The target is an SH3 domain-containing protein from Propionibacteriales.

Target sequence: MSTPSSMRRLVTAAVSLPLLAGGFVALNATSASADCGSHPAWQNLSSGAGRVTNSSPIRTGPYQSCDVVPNGQVGTSKDLFYHCWVLNREGNKWTHVRVANTTIEGWMYNGNLNDGGSTAPSNQCTA

Starting binder: MSEFEKAIEKLVEKAKTQPNYGVKAEYKGVKYQIAARKLSNGKYTVIIMDIKTSKDKPSIEVEPEKALEKVKEVL

The two are predicted to dock like this:
Amino acid sequence: MSTPSSMRRLVTAAVSLPLLAGGFVALNATSASADCGSHPAWQNLSSGAGRVTNSSPIRTGPYQSCDVVPNGQVGTSKDLFYHCWVLNREGNKWTHVRVANTTIEGWMYNGNLNDGGSTAPSNQCTA
Amino acid sequence: MSEFEKAIEKLVEKAKTQPNYGVKAEYKGVKYQIAARKLSNGKYTVIIMDIKTSKDKPSIEVEPEKALEKVKEVL
């Protein structure tokens, strides 16, 4: 008596896959919010410098839903060093930045940056 | 002209027409990210980061013709 047929039938009758698919719709529900709770790796690749075009937030993660870091709402007079960039799950580029002469750092949406942020493939953050 | 001096010359020249311009440059064995922004009074703000340590040198406000001298003073 082989185990494969009974196990595979029970697994497919699981059936519970439809409920898990309903529960795995939660995979879709986690895509935007859960990514904010998990901060991507970053490295100082020294990929440039710039400023925001309008007062803009530096965030804890590369999503608009992420909190603004402490003192992270920066005005147009603040110079930013760029570290590296990521493509978030929504397909948007975000650069990890630090406000010059401070310890304020985090993720900035590339569209807020006056030069479009860090974008070269060699400057992408690595895991 | 050293590679460092070439980089600062390029920085000053490009920053005349670009709202923010940066270069990577090595001085006395240390690699820096250096960026300049032209001010309305014609002077430049220059920011400098040691790439390895992520620590900044003091910011500089300087006439473009004095930029190289002043950058060397803080490095």
């Amino acid at each position: 008596m082989s185990t494969p047929s009974s196990m595979r039938r029970l697994v497919t009758a699981a059936v519970s896959l439809p409920l898990l698919a309903g529960g795995f719709v939660a995979l879709n529900a986690t895509s935007a919010s859960a990514d904010c709770g998990s901060h991507p790796a970053w490295q100082n690749l020294s990929s440039g410098a710039g400023r925001v075009t309008n007062s803009s937030p530096i965030r804890t993660g590369p999503y608009q839903s992420c909190d603004v870091v402490p003192n992270g709402q920066v005005g147009t007079s603040k110079d930013l060093f760029y570290h590296c960039w990521v493509l978030n799950r929504e397909g948007n580029k975000w650069t990890h930045v630090r406000v010059a002469n401070t310890t304020i750092e985090g993720w900035m949406y590339n569209g807020n940056l006056n030069d479009g942020g860090s974008t070269a493939p060699s400057n992408q953050c690595t895991a | 002209m050293s590679e460092f001096e070439k980089a600062i010359e390029k920085l000053v020249e490009k920053a005349k027409t670009q709202p923010n311009y940066g270069v990577k440059a090595e001085y006395k064995g240390v690699k820096y990210q250096i960026a300049a922004r032209k001010l309305s009074n014609g002077k430049y703000t220059v920011i400098i980061m040691d790439i390895k340590t992520s620590k900044d040198k003091p910011s500089i406000e300087v006439e473009p013709e004095k930029a190289l001298e002043k950058v060397k003073e803080v490095l």

Every structure and binding outcome here comes from prediction, and nothing has been measured.

## Step 1: K24I

K24I is predicted to be unfavorable for binding. Lys24, on the binder's first strand, hydrogen bonds to the backbone of target Leu45 and rests against target Ser46. An isoleucine side chain cannot make that bond, which may be why the variant has no reliable docking arrangement. The starting design remains the baseline.

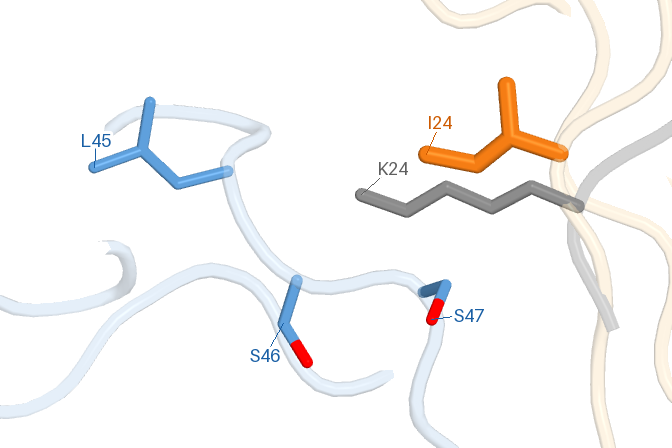
K24I beside target Leu45, Ser46 and Ser47, with the old side chain gray, the new one orange and target residues blue. Dashes in these pictures mark polar contacts in a single prediction; the text follows the consensus of the predictions, so the two can differ.

## Step 2: G22S

In the presence of G22S, predicted binding appears greatly enhanced. Gly22, on the binder's first strand, has no steady contact, while serine just brushes target Gly48 and Ala49.

Elsewhere, binder Lys24 gains a hydrogen bond to target Ser46, binder Met49 reaches that same serine, and the backbone of binder Lys57 bonds to target Asn101. Bonds to target Leu45 and Asn44 are lost. The serine's own contact seems too light to explain the gain, so it may work by adjusting how the sheet sits. G22S joins the baseline.

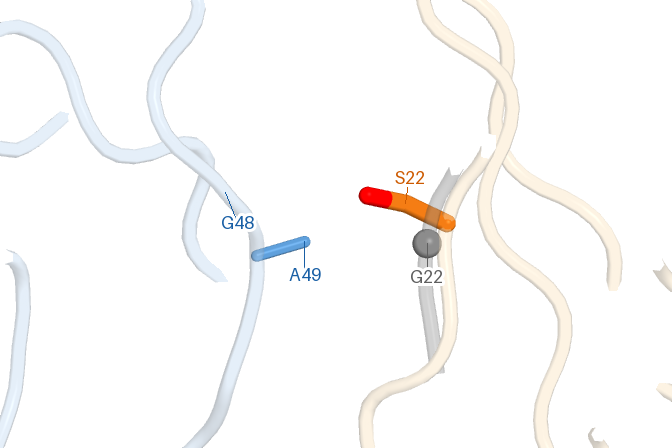
G22S with target Gly48 and Ala49.

## Step 3: S54E

Carrying S54E, the binder is expected to attach more firmly. In the binder's loop, Ser54 hydrogen bonds to target Asn44 and, through its backbone, to target Arg98. Glutamate instead forms a salt bridge with Arg98 and lies against target His83, hydrogen bonding to it. Its reach and charge probably outweigh any repulsion from nearby target Glu105. The replacement is kept.

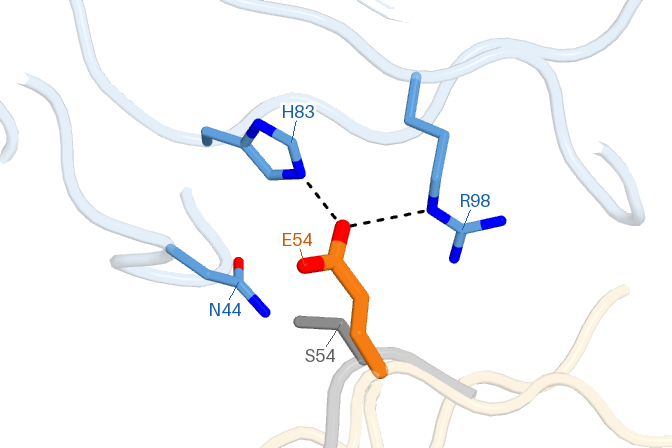
S54E with target Asn44, His83 and Arg98.

## Step 4: I47Y/E54G/D56E

The I47Y/E54G/D56E change badly hurts predicted binding and is dropped. In the baseline, Ile47 on the binder's third strand sits against target Asp79, Phe81 and Ala100, while binder Glu54 and Asp56 both pair with target Arg98. The variant yields no dependable complex. Added bulk, a missing charge or an overlong acid could each be responsible.

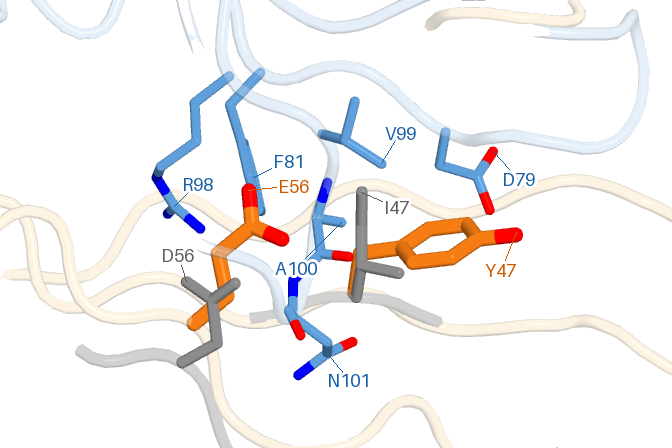
D56E and I47Y overlaid on the baseline pose, near target Asp79, Phe81, Arg98 and Asn101.

## Step 5: P58F

The modelled affinity with P58F trails the baseline by a wide margin, so proline stays. Pro58 in the binder's loop only grazes target Asn101, and phenylalanine finds no steady partner. Hydrogen bonds to target Ser46 and Asn101 disappear elsewhere, as does the contact between binder Ile47 and target Ala100. Proline's rigidity plausibly holds the loop in a useful shape.

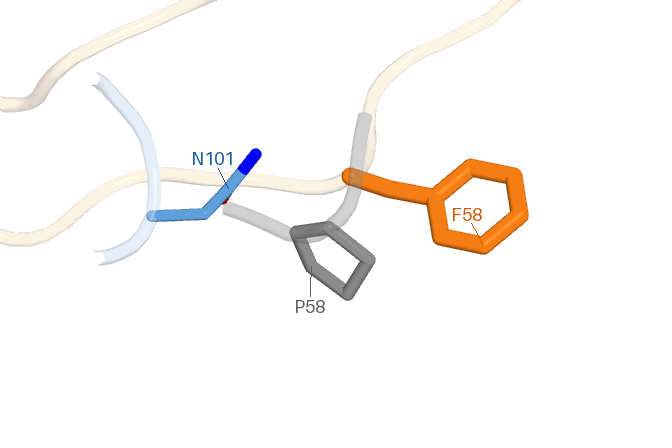
P58F with target Asn101.

## Step 6: N20H/I48Y/M49N

N20H/I48Y/M49N is worth a look, because it impairs predicted binding. At binder loop position 20, histidine trades asparagine's hydrogen bonds with target Asn114 and Asp115 for one with target Asp79. On the binder's third strand, Tyr48 skims target Phe81 just as isoleucine does, while Asn49 keeps Phe81 but loses methionine's contact with target Ser46. The effects cannot be separated, and none of the three is kept.

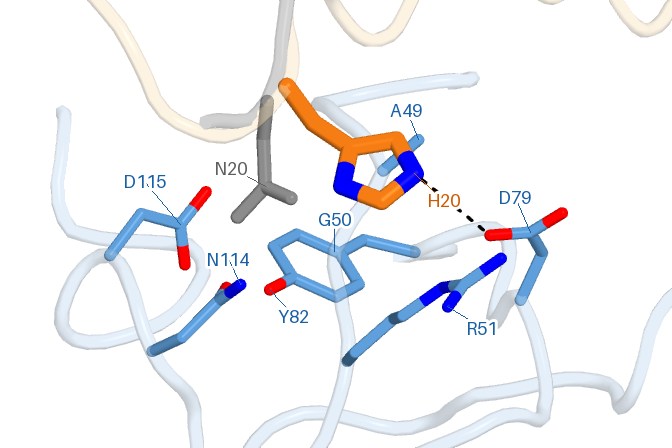
N20H among target Ala49, Gly50, Arg51, Asp79, Asn114 and Asp115.

## Step 7: S59P

S59P has essentially no predicted effect on binding. Proline sits more fully against target Asn101 than the binder's loop serine does, but binder Ile47 loses touch with target Ala100, and binder Glu54 alters its hold on target Arg98. These small shifts may cancel. The baseline keeps serine.

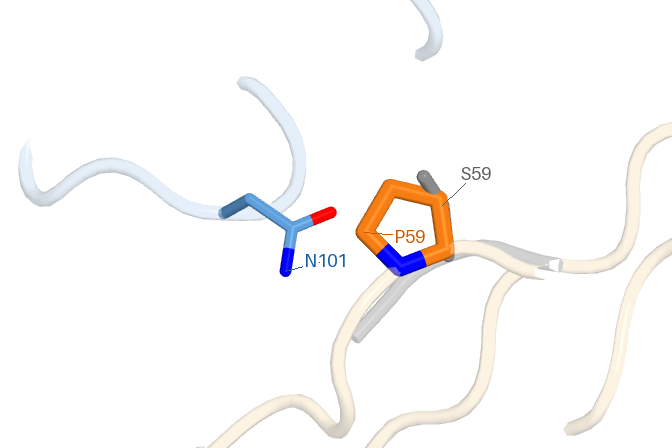
S59P with target Asn101.

## Step 8: N20W/Q33W/I51Y

With N20W/Q33W/I51Y present, computed binding appears sharply diminished. In the baseline, binder Asn20 bonds to target Asn114 and Asp115. Gln33, on the binder's second strand, bonds to the backbone of target Ser46 and touches target Phe81, while binder Ile51 also leans on Ser46. Three large aromatics may overcrowd this close fit, though the variant cannot be placed reliably enough to tell. All are discarded.

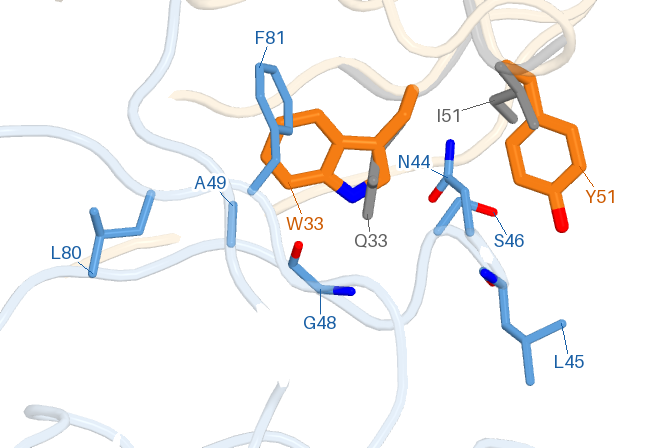
Q33W and I51Y overlaid on the baseline pose, near target Asn44, Ser46, Gly48 and Phe81.

## Step 9: D56N

Carrying D56N, the binder is predicted to attach far less firmly. Asp56 in the binder's loop forms a salt bridge with target Arg98 and a hydrogen bond to the backbone of target Asn101. Asparagine is nearly the same size but neutral, and it leaves no convincing bound arrangement. That points to the negative charge as important, and aspartate stays.

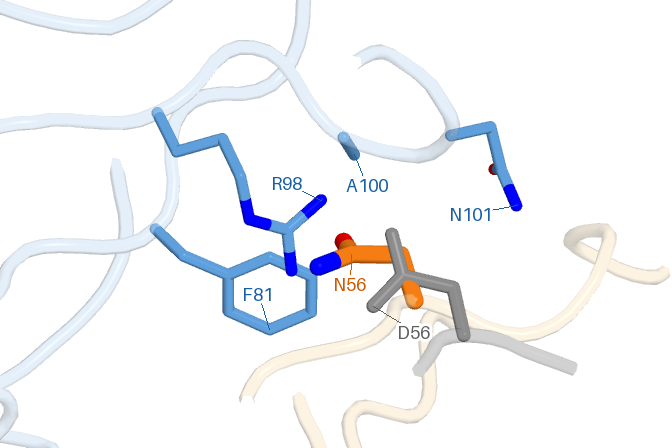
D56N overlaid on the baseline pose, near target Phe81, Arg98, Ala100 and Asn101.

## Step 10: M49L

The M49L change severely hurts modelled binding and is rejected. Binder Met49 lies across target Ser46 and Phe81, whereas with leucine the docking becomes uncertain. Both side chains are hydrophobic, so shape is the likelier issue: slender, flexible methionine may fit where branched leucine cannot.

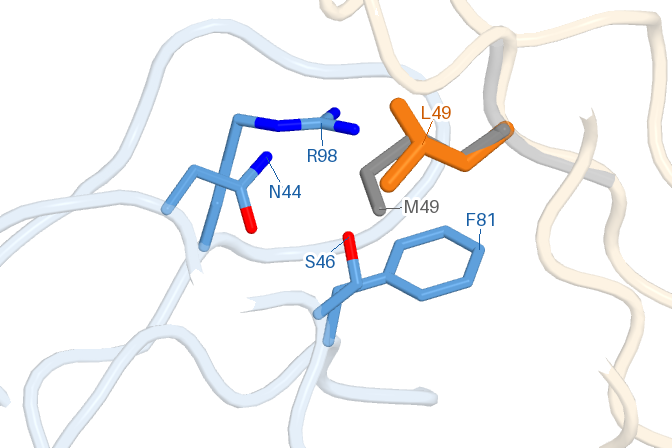
M49L with target Asn44, Ser46, Phe81 and Arg98.

## Step 11: K10E/K24R/S59Q

The predicted affinity conferred by K10E/K24R/S59Q exceeds that of the baseline. Binder Arg24 keeps lysine's hydrogen bonds to target Leu45 and Ser46 and adds one to the Ser46 backbone, as suits a side chain with several donors. Binder Gln59 turns a glancing contact with target Asn101 into a hydrogen bond, although binder Lys57 loses its own bond there. Binder Met49 also reaches target Asn44.

Position 10, on the binder's first helix, has no steady contact either way. The other two replacements look like the more probable contributors, but neither is tested alone. All three carry forward.

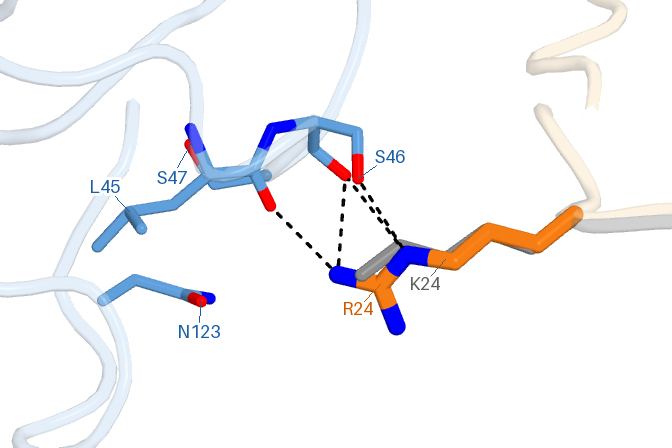
K24R with target Leu45, Ser46, Ser47 and Asn123.

## Step 12: E54Q

E54Q deserves a look, because it weakens computed binding. Glutamine in this binder position rests against target Asn44, giving up glutamate's salt bridge to target Arg98 and hydrogen bond to target His83. Binder Gln33 and Ile51 lose hydrogen bonds too. Length alone is apparently not enough, which supports a role for the charge added in step 3. Glutamate stays.

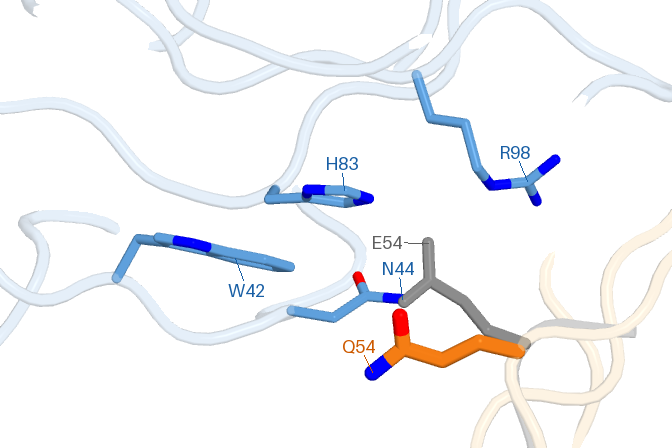
E54Q with target Trp42, Asn44, His83 and Arg98.

## Step 13: A35S

A35S is predicted to be strongly unfavorable. Ala35, on the binder's second strand, lightly touches target Ala49, and serine also grazes target Phe81. Meanwhile binder Gln33 loses its Phe81 contact and its bond to the backbone of target Ser46, and binder Asn20 comes off target Gly50. A hydroxyl may be hard to accommodate where the surfaces meet, so the baseline retains alanine.

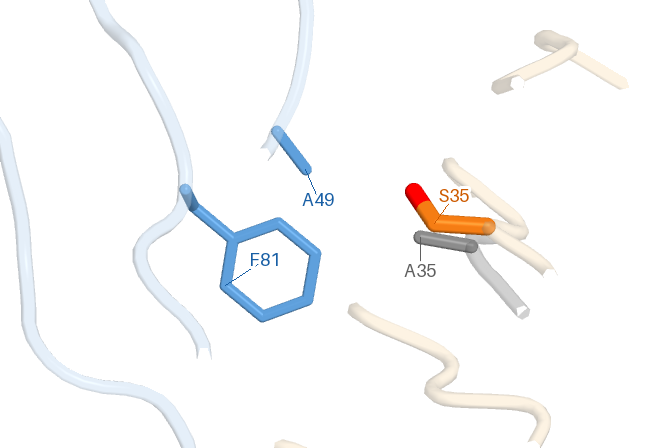
A35S with target Ala49 and Phe81.

## Step 14: N20S/E54D/D56P

In the presence of N20S/E54D/D56P, modelled binding appears greatly diminished, and the set is dropped. No trustworthy complex emerges. Proline removes the charge that binder Asp56 offers target Arg98, a likely cost given step 9. Shortening binder Asn20 and Glu54 could also put their respective target partners, Asn114 and His83, out of reach.

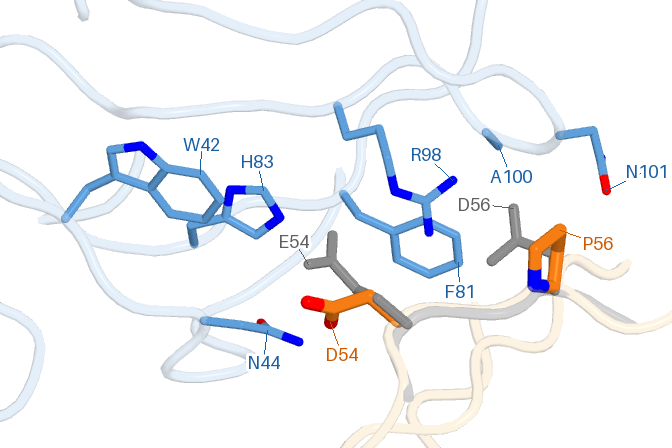
E54D and D56P overlaid on the baseline pose, near target His83, Arg98 and Asn101.

## Step 15: R24E/E54A/Q59K

Carrying R24E/E54A/Q59K, the binder is expected to hold less firmly. Binder Glu24 still bonds to target Ser46 but lacks arginine's bonds to the target backbone. Binder Ala54 loses target His83 and the salt bridge to target Arg98, reaching the latter only through its backbone. A new salt bridge from binder Lys59 to target Asp79 apparently fails to compensate. The baseline stands.

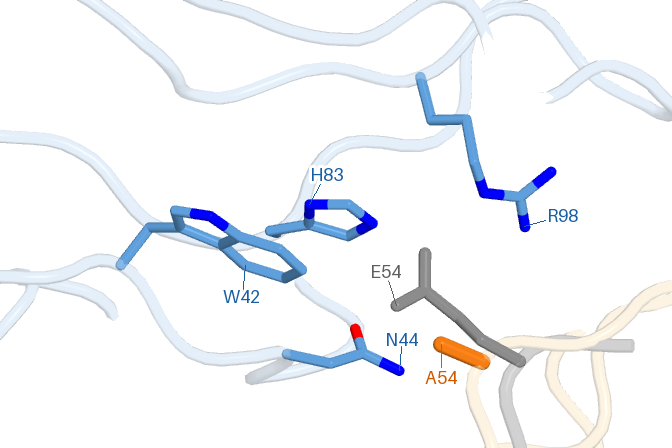
E54A with target Trp42, Asn44, His83 and Arg98.

## Step 16: Q59D

The Q59D change is about neutral for predicted binding. Like glutamine, binder Asp59 hydrogen bonds to target Asn101, though it brings a like charge close to target Asp79. Binder Arg37, Ile47 and Met49 each lose some packing without an evident net cost. The position seems tolerant, and glutamine is retained.

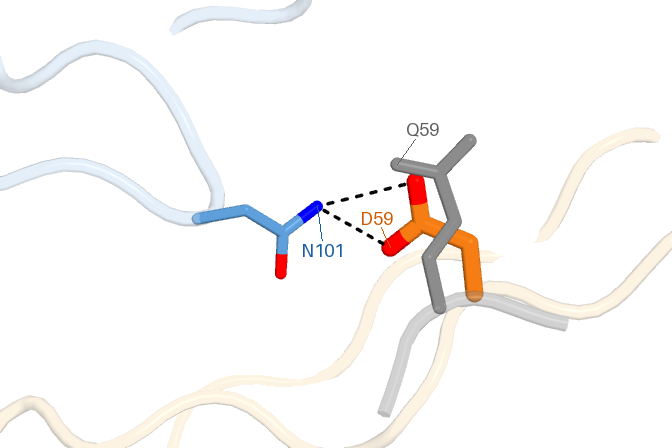
Q59D with target Asn101.

## Step 17: D56W

The computed affinity with D56W falls far below that of the baseline. Tryptophan cannot reproduce the salt bridge from binder Asp56 to target Arg98, and its bulk may fit poorly beside target Asn101. As with asparagine, the binder finds no reliable placement, consistent with a need for charge here. Aspartate remains.

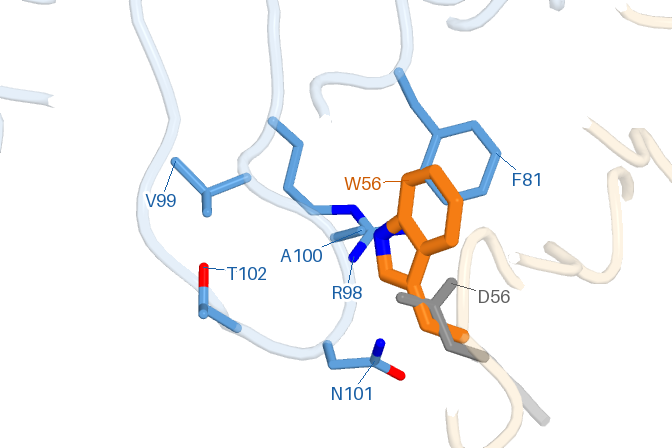
D56W overlaid on the baseline pose, near target Phe81, Arg98 and Asn101.

## Step 18: R37N/M49F/E54G

R37N/M49F/E54G is worth a look, because it heavily impairs predicted binding. It removes the salt bridges from Arg37, on the binder's second strand, to target Asp79 and from binder Glu54 to target Arg98. It also puts a rigid ring where binder Met49 fits among target Asn44, Ser46 and Phe81. The resulting complex is uncertain, no single replacement can be blamed, and none is kept.

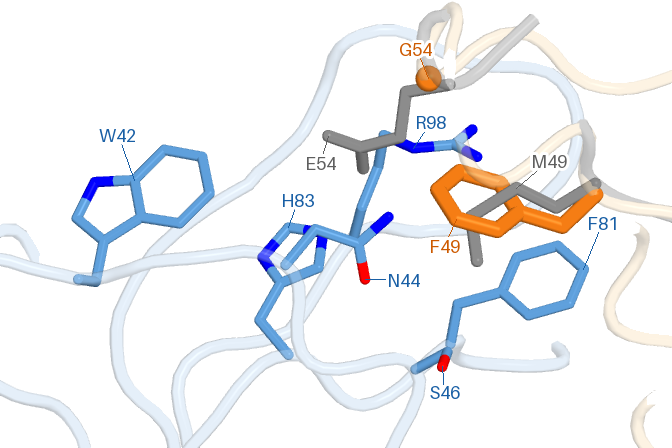
M49F and E54G overlaid on the baseline pose, near target Asn44, Ser46, Phe81, His83 and Arg98.

## What this target wants

The best design carries K10E/G22S/K24R/S54E/S59Q. Its interface is confidently modelled, and it is predicted to bind far better than the starting binder.

Final binder: MSEFEKAIEELVEKAKTQPNYSVRAEYKGVKYQIAARKLSNGKYTVIIMDIKTEKDKPQIEVEPEKALEKVKEVL

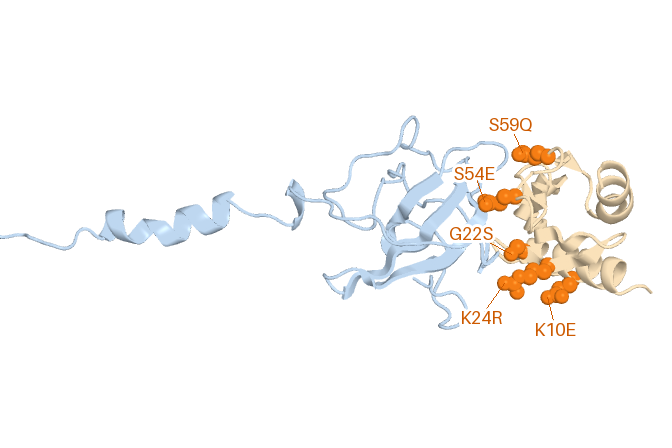
The final complex, with the target pale blue, the binder pale orange and side chains that differ from the start as orange spheres.

The predictions favor an acidic binder loop facing target Arg98. Binder Asp56 and Glu54 both pair with it, while also bonding to target Asn101 and His83, respectively. Along target Leu45 to Gly48, the favored side chains are long hydrogen bond donors, supplied by binder Arg24 and Gln33. Binder Arg37 pairs with target Asp79 and binder Asn20 bonds to target Asn114, although positions 20, 33 and 37 are never changed alone.

Around target Phe81, the models favor closely fitted nonpolar side chains: the binder's Ile47, flexible Met49 and small Ala35. Light contact does not make a position unimportant, since binder Ser22 is strongly preferred to glycine and Pro58 to phenylalanine. Binder position 59 is more forgiving.

The predictions argue against neutralizing either loop acid, swapping the methionine even for leucine, adding a hydroxyl at binder position 35, or crowding this interface with large aromatic rings.